Q: The target is a DUF4625 domain-containing protein from Bacteroidota: MKKILIVLVLAFVAMSCSDDDAQMFFFELVPTASVENVPEKFILNQADTLVVRFARPSICHSFQGFEFEREGNTRKIAVVTRVLEGGDQCVDPDEEDRVVPFIFRPEATGTVVLRFFQGDDADGEQQFLDIEVPIEEE

The starting nanobody, numbered sequentially, is: QVQLQESGGGLVQAGGSLRLSCAASAAIFSNNNMGWYRQAPGKERAAAAAAFIDGNVFAADSVKGRFTISRDNAKNTVYLQMNSLKPEDTAVYYCAAFNLLNRQTIYWGQGTQVTVSS

Computed backbone of the complex, before any changes:
């Protein structure tokens, strides 16, 4: 089953000065390269900071934040970038991976599965890096 | 089954203000970015502002400094405060809920008309 991309704001022929609502950018998920500083357990109601690394696909990408989707004990997590429209000017940045903090505060005991988005496979199915961590009261 | 419910539209003089509200179910609100899109006559629907789940906000250049989006997580409601309104802000404003991880579904409200007279 092919998923349909939902929300893009596009600027095209209306690149003239008169189209004030034309977007000069869009949002894009970027694959997580790695996740570090994962504790052996989370403590209920206490924040922990994990280290998330990703490569910018181009110099036009900048970190916007994290996308989330929760279902039961799983948390899908994705890096979101804001992408300035630049066509052929958006070259590869030739840089080390970007490092951003991901803060997690559990609200219930049990086990959480953190699912970090890692791109689509050849069939368009989303791939994830799954990290299972227990949540305890102490 | 509960969808998005907009309110607060209407007729206003240029230079005036309106506040749009969009109430959502807890399930939709907690798992989605919330945004306001607008469609002027003869134009395509375009994003005006969005409030992301992580707390970050977006505003189109045409409305920066005049429109402010905010989320009230306790009321499952997103607001669009529109100040210094201009006739070109006349449009149907739609509340939307979307998540880039869930590419199959975007939730839309019915739309609320905002008319700015000169």
């Amino acid at each position: 089953m092919k998923k349909i991309l939902i929300v893009l704001v596009l600027a095209f022929v209306a690149m003239s000065c008169s189209d004030d609502d034309a977007q000069m950018f869009f949002f894009e998920l970027v694959p997580t390269a790695s996740v570090e500083n994962v504790p052996e357990k989370f403590i209920l109601n206490q924040a922990d900071t994990l280290v998330v690394r990703f490569a910018r696909p181009s110099i036009c990408h900048s970190f916007q934040g994290f996308e989330f989707e929760r279902e039961g004990n799983t948390r899908k997590i994705a890096v979101v970038t804001r992408v300035l429209e630049g066509g052929d000017q958006c070259v590869d940045p030739d840089e080390e991976d970007r490092v951003v903090p991901f803060i997690f505060r559990p609200e219930a005991t049990g086990t959480v599965v953190l699912r970090f988005f890692q791109g689509d496979d050849a069939d368009g199915e989303q791939q994830f890096l799954d990290i299972e961590v227990p949540i305890e009261e102490e | 089954q509960v969808q998005l419910q907009e309110s607060g539209g209407g007729l206003v003089q240029a230079g005036g203000s309106l506040r749009l509200s969009c109430a959502a179910s807890a399930a939709i609100f907690s798992n989605n970015n919330m945004g306001w899109y607008r469609q002027a006559p003869g134009k395509e629907r375009a994003a005006a502002a969005a409030a992301f789940i992580d707390g970050n906000v977006f505003a189109a250049d045409s409305v920066k400094g005049r429109f402010t989006i905010s989320r009230d997580n306790a009321k499952n409601t997103v607001y669009l405060q529109m100040n210094s309104l201009k006739p070109e802000d006349t449009a149907v404003y739609y509340c939307a809920a979307f998540n880039l991880l869930n590419r199959q579904t975007i939730y839309w409200g019915q739309g609320t008309q905002v008319t700015v007279s000169s």

A: All structures and binding outcomes here are computed predictions, and none has been measured.

Q: The first round is F98V/N102D, in the binder's CDR3. F98 rests on target V7, while N102 grazes target E69. Would the predictions prefer this variant to the starting design?

A: No, the start is predicted to bind better. The pose shifts and V98 finds no steady partner. Lost hydrophobic contact or an acid near E69 could be responsible.

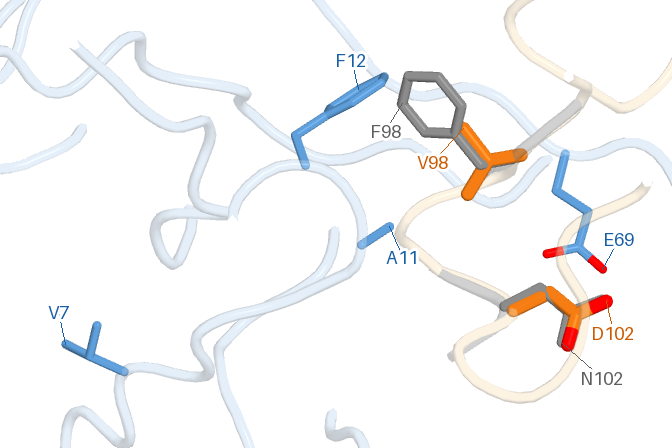
F98V/N102D near target V7 and E69, with old side chains gray, new ones orange and target residues blue. Here and below, any dashes link polar atoms that lie close in one sampled model; the text goes by what most predictions agree on, which may be fewer bonds.

Q: In F98Q/R103G, binder F98 contacts target V7, and R103 meets target L5 and Q126 and salt-bridges D120. Is this a poorer predicted binder?

A: Yes, far poorer, with no reliable pose. Removing an aromatic ring and a charge pair together may cost too much.

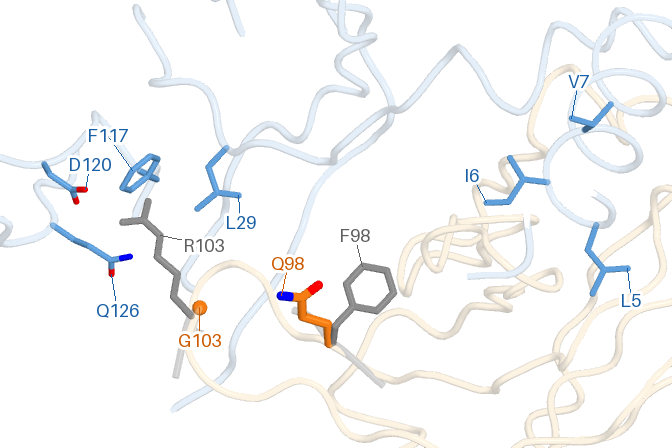
F98Q/R103G near target V7, D120 and Q126.

Q: In CDR2, F52 touches target F27, and F58 touches target F25 and F27. True or false: F52Y/F58W is predicted to bind less tightly.

A: True. Both retain those partners and W58 adds target R82, but the pose shifts. The contacts don't explain the decline.

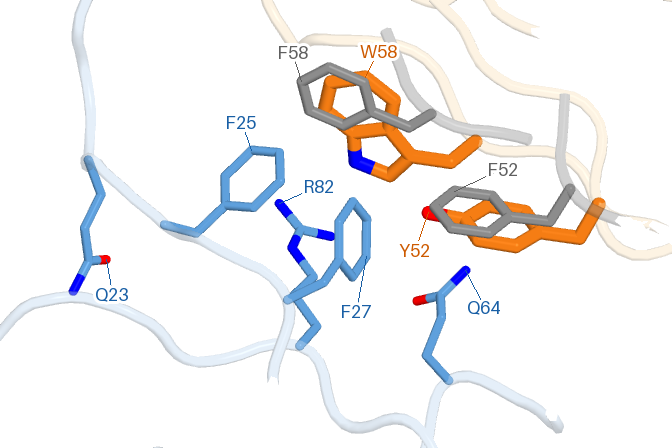
F52Y/F58W near target F25, F27 and R82.

Q: Binder N56 hydrogen-bonds to the backbone of target Q64, which V57 only brushes. Say whether N56S/V57T raises predicted binding.

A: It does, and this becomes the working design. S56 keeps the bond and T57's backbone adds another to Q64. Binder F98 and L100 also reach target F27 in a shifted pose, suggesting a snugger fit.

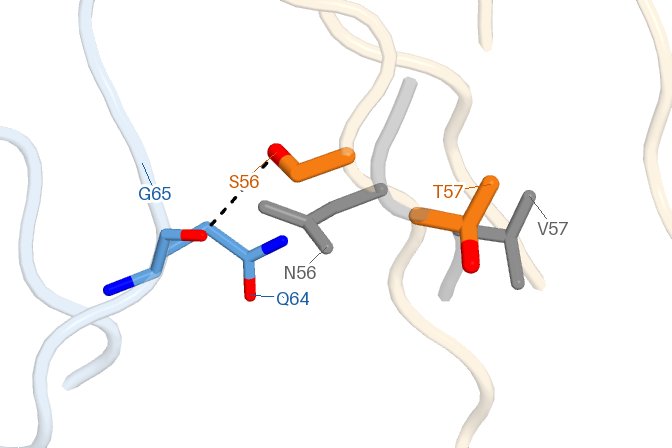
N56S/V57T beside target Q64 and G65.

Q: Binder I53 lies against target F68, and R103 pairs with target D120. Would I53Y/R103Q be preferred to the working design?

A: No, the working design is predicted to bind far better. Y53 adds a hydrogen bond to target R70, but Q103 loses the salt bridge. The pose moves, parting binder F98 from target F27 and L101 from target F128. Either change could be responsible.

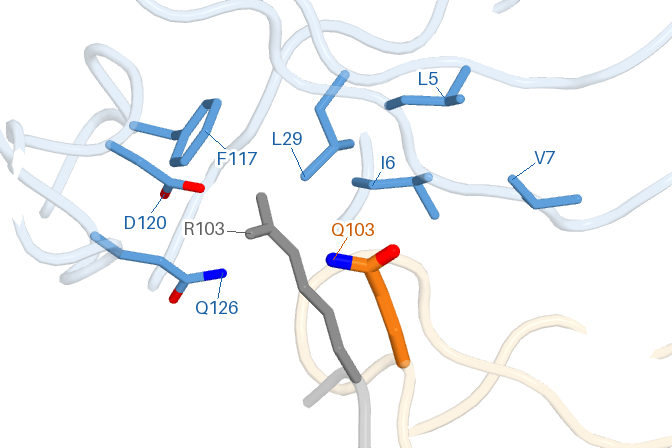
R103Q near target L5, D120 and Q126.

Q: Binder D54 contacts target G65, F66 and F68, hydrogen-bonding to F66's backbone, while R103 pairs with D120. Is D54V/R103S a poorer predicted binder?

A: Yes. The pose shifts, V54 touches F66 and F68 without the bond, and S103 has no lasting contact. Both lost polar links plausibly matter.

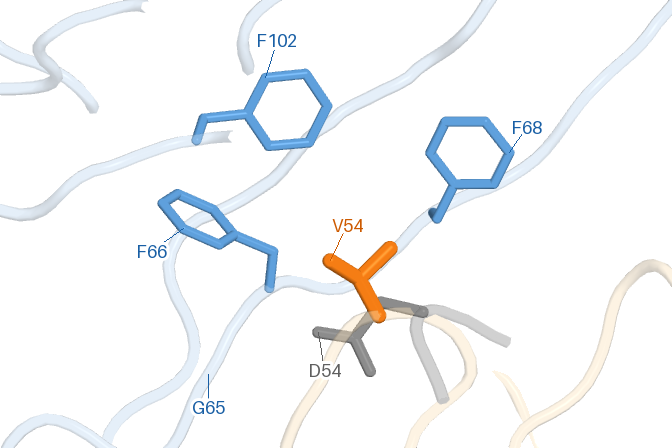
D54V near target G65, F66 and F68.

Q: Binder F52 contacts target F27, Q64 and V80. L100 contacts target F27, L29, V80 and E67, bonding to E67 through its own backbone. True or false: F52W/L100V binds less tightly in the model.

A: True, by a wide margin, and no dependable pose emerges. Tryptophan may crowd their shared patch, or valine may fall short of it.

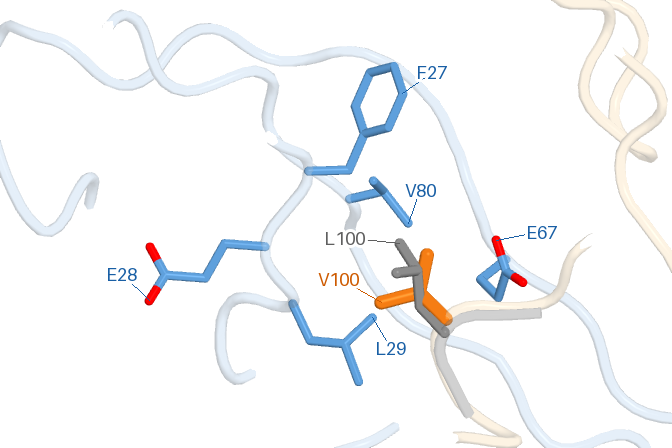
L100V near target F27, L29, E67 and V80.

Q: Binder N102 only skims target E69. Say whether N102R raises predicted binding.

A: It does, and it is carried forward. R102 forms a salt bridge with E69, so its reach and positive charge probably turn a marginal contact into a useful one.

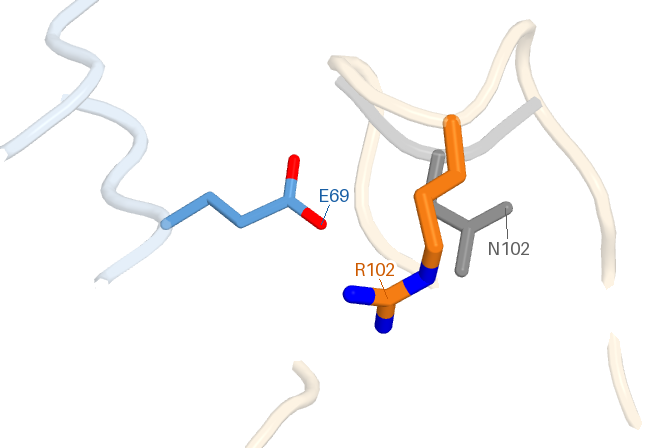
N102R beside target E69.

Q: Binder F52 sits against target F27, Q64 and V80, and F58 against target F25, F27 and R82. Would F52G/F58Y be preferred?

A: No, predicted binding is much weaker. G52 has no stable contact and Y58 retains only F25. The shifted pose also breaks binder S56's bonds to Q64 and F98's contact with F27. Removing the ring at 52 may leave a gap, though neither change is isolated.

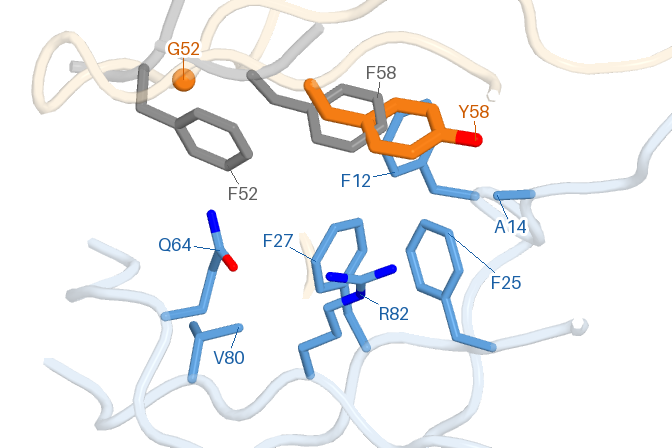
F52G/F58Y near target F25, F27, Q64, V80 and R82.

Q: Binder S56 hydrogen-bonds to both the backbone and side chain of target Q64. Is S56N a poorer predicted binder?

A: Yes. N56 keeps only the backbone bond, though that need not be the cause. With T57 unchanged, this suggests serine contributed to the earlier paired gain.

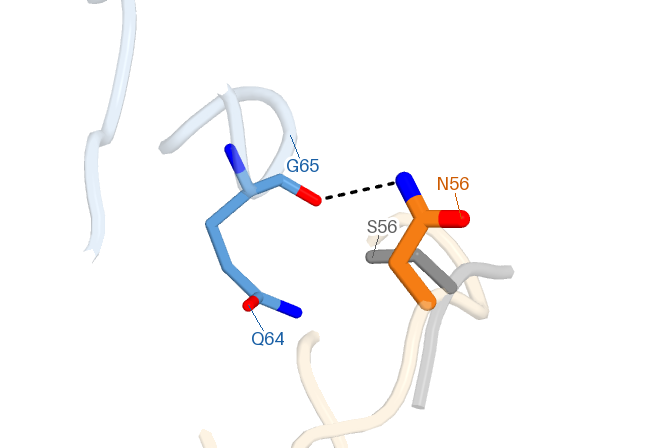
S56N beside target Q64 and G65.

Q: Binder F52 covers target F27, Q64 and V80. True or false: F52R is predicted to bind less tightly.

A: True. R52 keeps V80, salt-bridges target E67 and bonds to F66's backbone, but leaves F27. The pose shifts, and binder S56 and T57 lose their bonds to Q64. Phenylalanine's fit seems worth more than the new polar links.

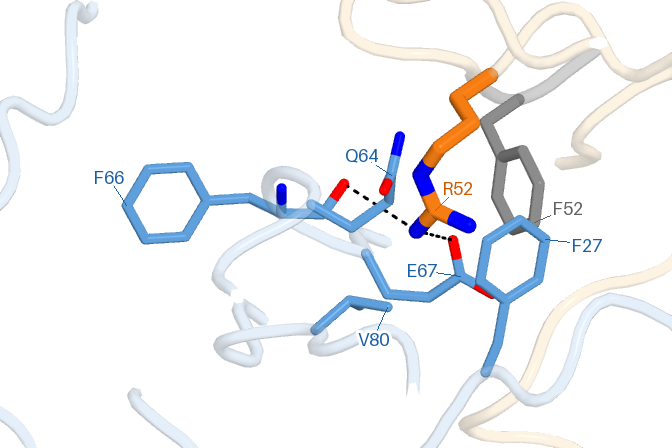
F52R near target F27, F66, E67 and V80.

Q: Binder S56 has its hydrogen bonds to target Q64. Say whether S56Y raises predicted binding.

A: It doesn't; it lowers it sharply. Y56 lies along target F63 through F66 without those bonds, and binder F98 leaves target F27. The rigid, bulky ring probably forces the altered pose.

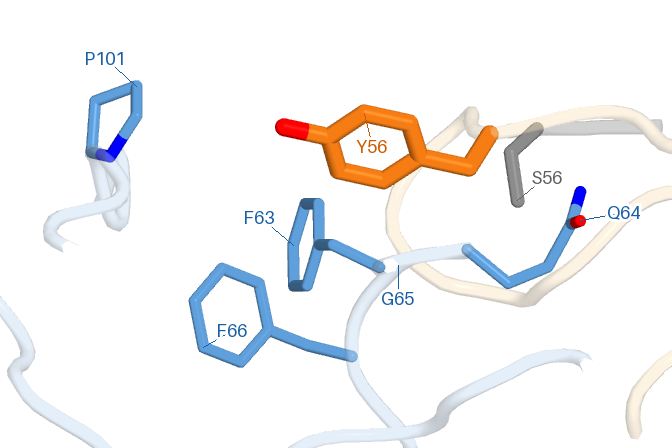
S56Y near target F63, Q64, G65 and F66.

Q: Binder F58 leans on target F25, F27 and R82. Would F58S be preferred?

A: Yes, it is predicted to bind better and joins the working design. S58 still touches F27 and hydrogen-bonds to target Q64 and R82. In the shifted pose, binder A47 and A60 reach F25, and A59's backbone bonds to R82. A small polar residue apparently lets its neighbors move closer.

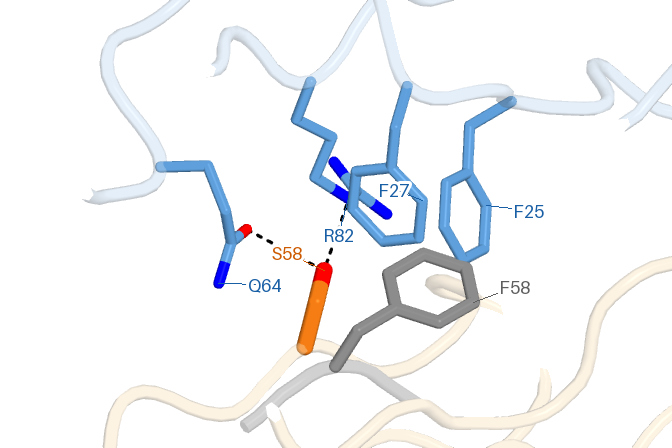
F58S near target F25, F27, Q64 and R82.

Q: Binder N99 contacts target E67 and bonds to the backbone of target F68. Is N99S a poorer predicted binder?

A: No, it is about equivalent, so N99 stays. S99 bonds to E67 instead. Binder I53 and D54 gain contacts while L100 loses one, which may balance out.

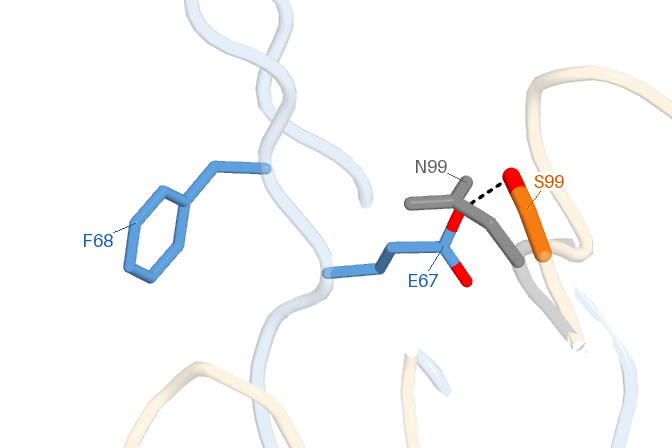
N99S beside target E67 and F68.

Q: Binder I53 grazes target E67 and F68. L101 sits among target L29, E67, K76, A78, F117 and F128, its backbone bonded to Q126. True or false: I53L/L101F is predicted to bind less tightly.

A: False; the model has it binding more tightly, and both changes are kept. L53 remains peripheral, while F101 retains leucine's partners and adds target F68, E69 and I77. Better filling of this pocket is the likely reason, though F101 isn't tested alone.

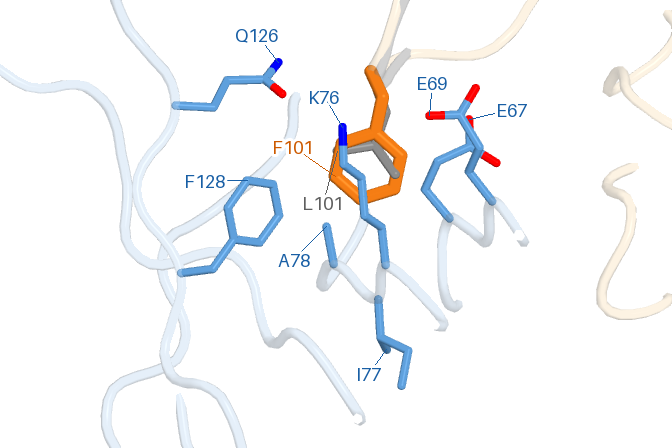
L101F near target E67, E69, K76, I77, A78 and F128.

Q: Binder N99 touches target E67 and bonds to F68's backbone, while R103 salt-bridges target D120 and touches Q126. Say whether N99I/R103Y raises predicted binding.

A: It doesn't; it lowers it. I99 loses the bond to F68, and binder F101 loses contact with that residue. Y103 hydrogen-bonds to D120 and Q126, which may not make up for the missing charge.

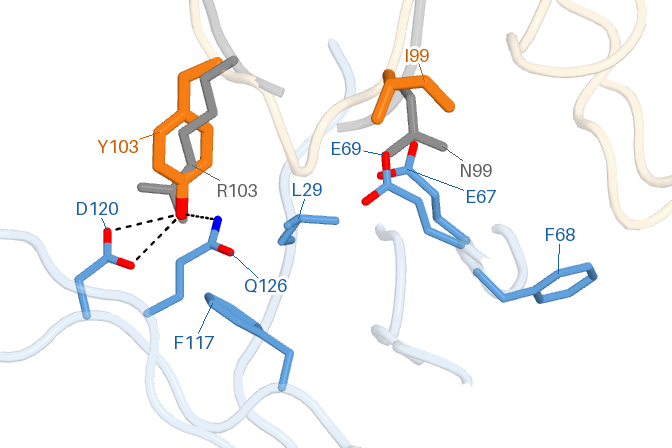
N99I/R103Y near target E67, F68, D120 and Q126.

Q: Binder S56 bonds to target Q64, and R102 pairs with target E69. Would S56N/R102G be preferred?

A: No, the working design is predicted to bind better. N56 holds only Q64's backbone, and G102 has no steady partner. Both changes undo earlier gains, so both probably contribute.

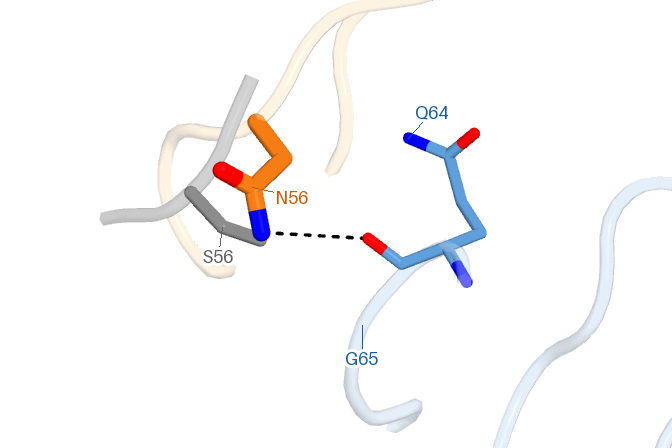
S56N near target Q64 and G65.

Q: Binder S56 holds target Q64 by backbone and side chain. Is S56K a poorer predicted binder?

A: No, it is roughly equal, and S56 stays. K56 rests against target G65 without either bond, so those bonds seem dispensable. The contacts don't explain why lysine is tolerated when asparagine is not.

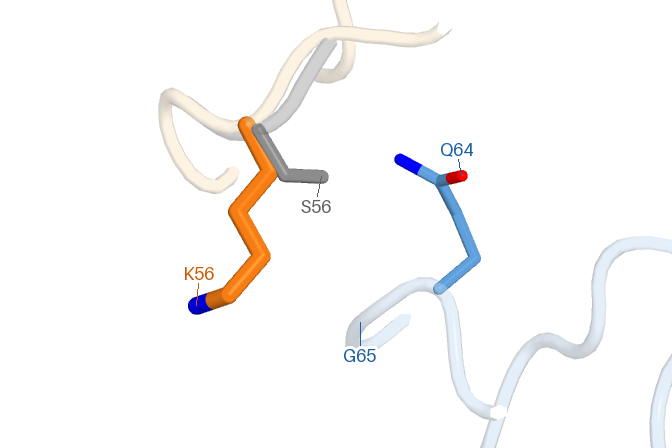
S56K beside target Q64 and G65.

Q: Which design is best overall?

A: The one carrying I53L/N56S/V57T/F58S/L101F/N102R, predicted to bind far better than the start, with a confidently modelled interface: QVQLQESGGGLVQAGGSLRLSCAASAAIFSNNNMGWYRQAPGKERAAAAAAFLDGSTSAADSVKGRFTISRDNAKNTVYLQMNSLKPEDTAVYYCAAFNLFRRQTIYWGQGTQVTVSS

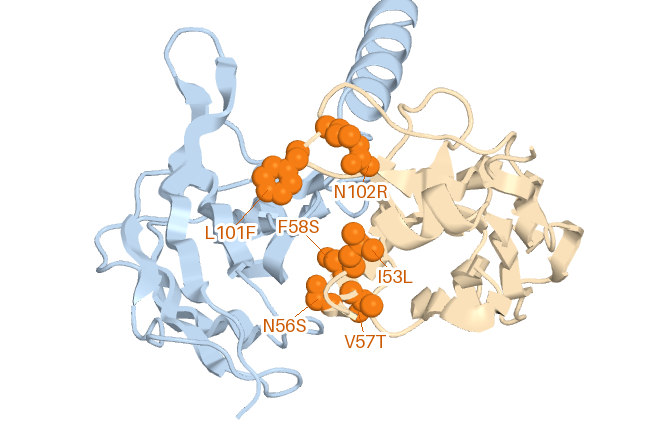
The final complex, with the target pale blue, the binder pale orange and side chains that differ from the start as orange spheres.

Q: What does this target want from a binder?

A: The predictions favor a hydrophobic center on the target's strands. Binder F52, F98 and L100 gather around target F27, and F101 fills the pocket lined by target L29, A78, F117 and F128.

Around that center, they favor polar partners. Binder R102 and R103 pair with target E69 and D120, and D54 bonds to the backbone of target F66. Binder S56, T57 and S58 bond to target Q64, with S58 also reaching R82. There is some latitude for serine at binder position 99 and lysine at 56.

They disfavor tyrosine or asparagine at 56, phenylalanine rather than serine at 58, and arginine at 52. Every other replacement of F52, and every replacement of F98, L100 or R103, also weakens predicted binding, but only in paired changes, so the case for each is less certain.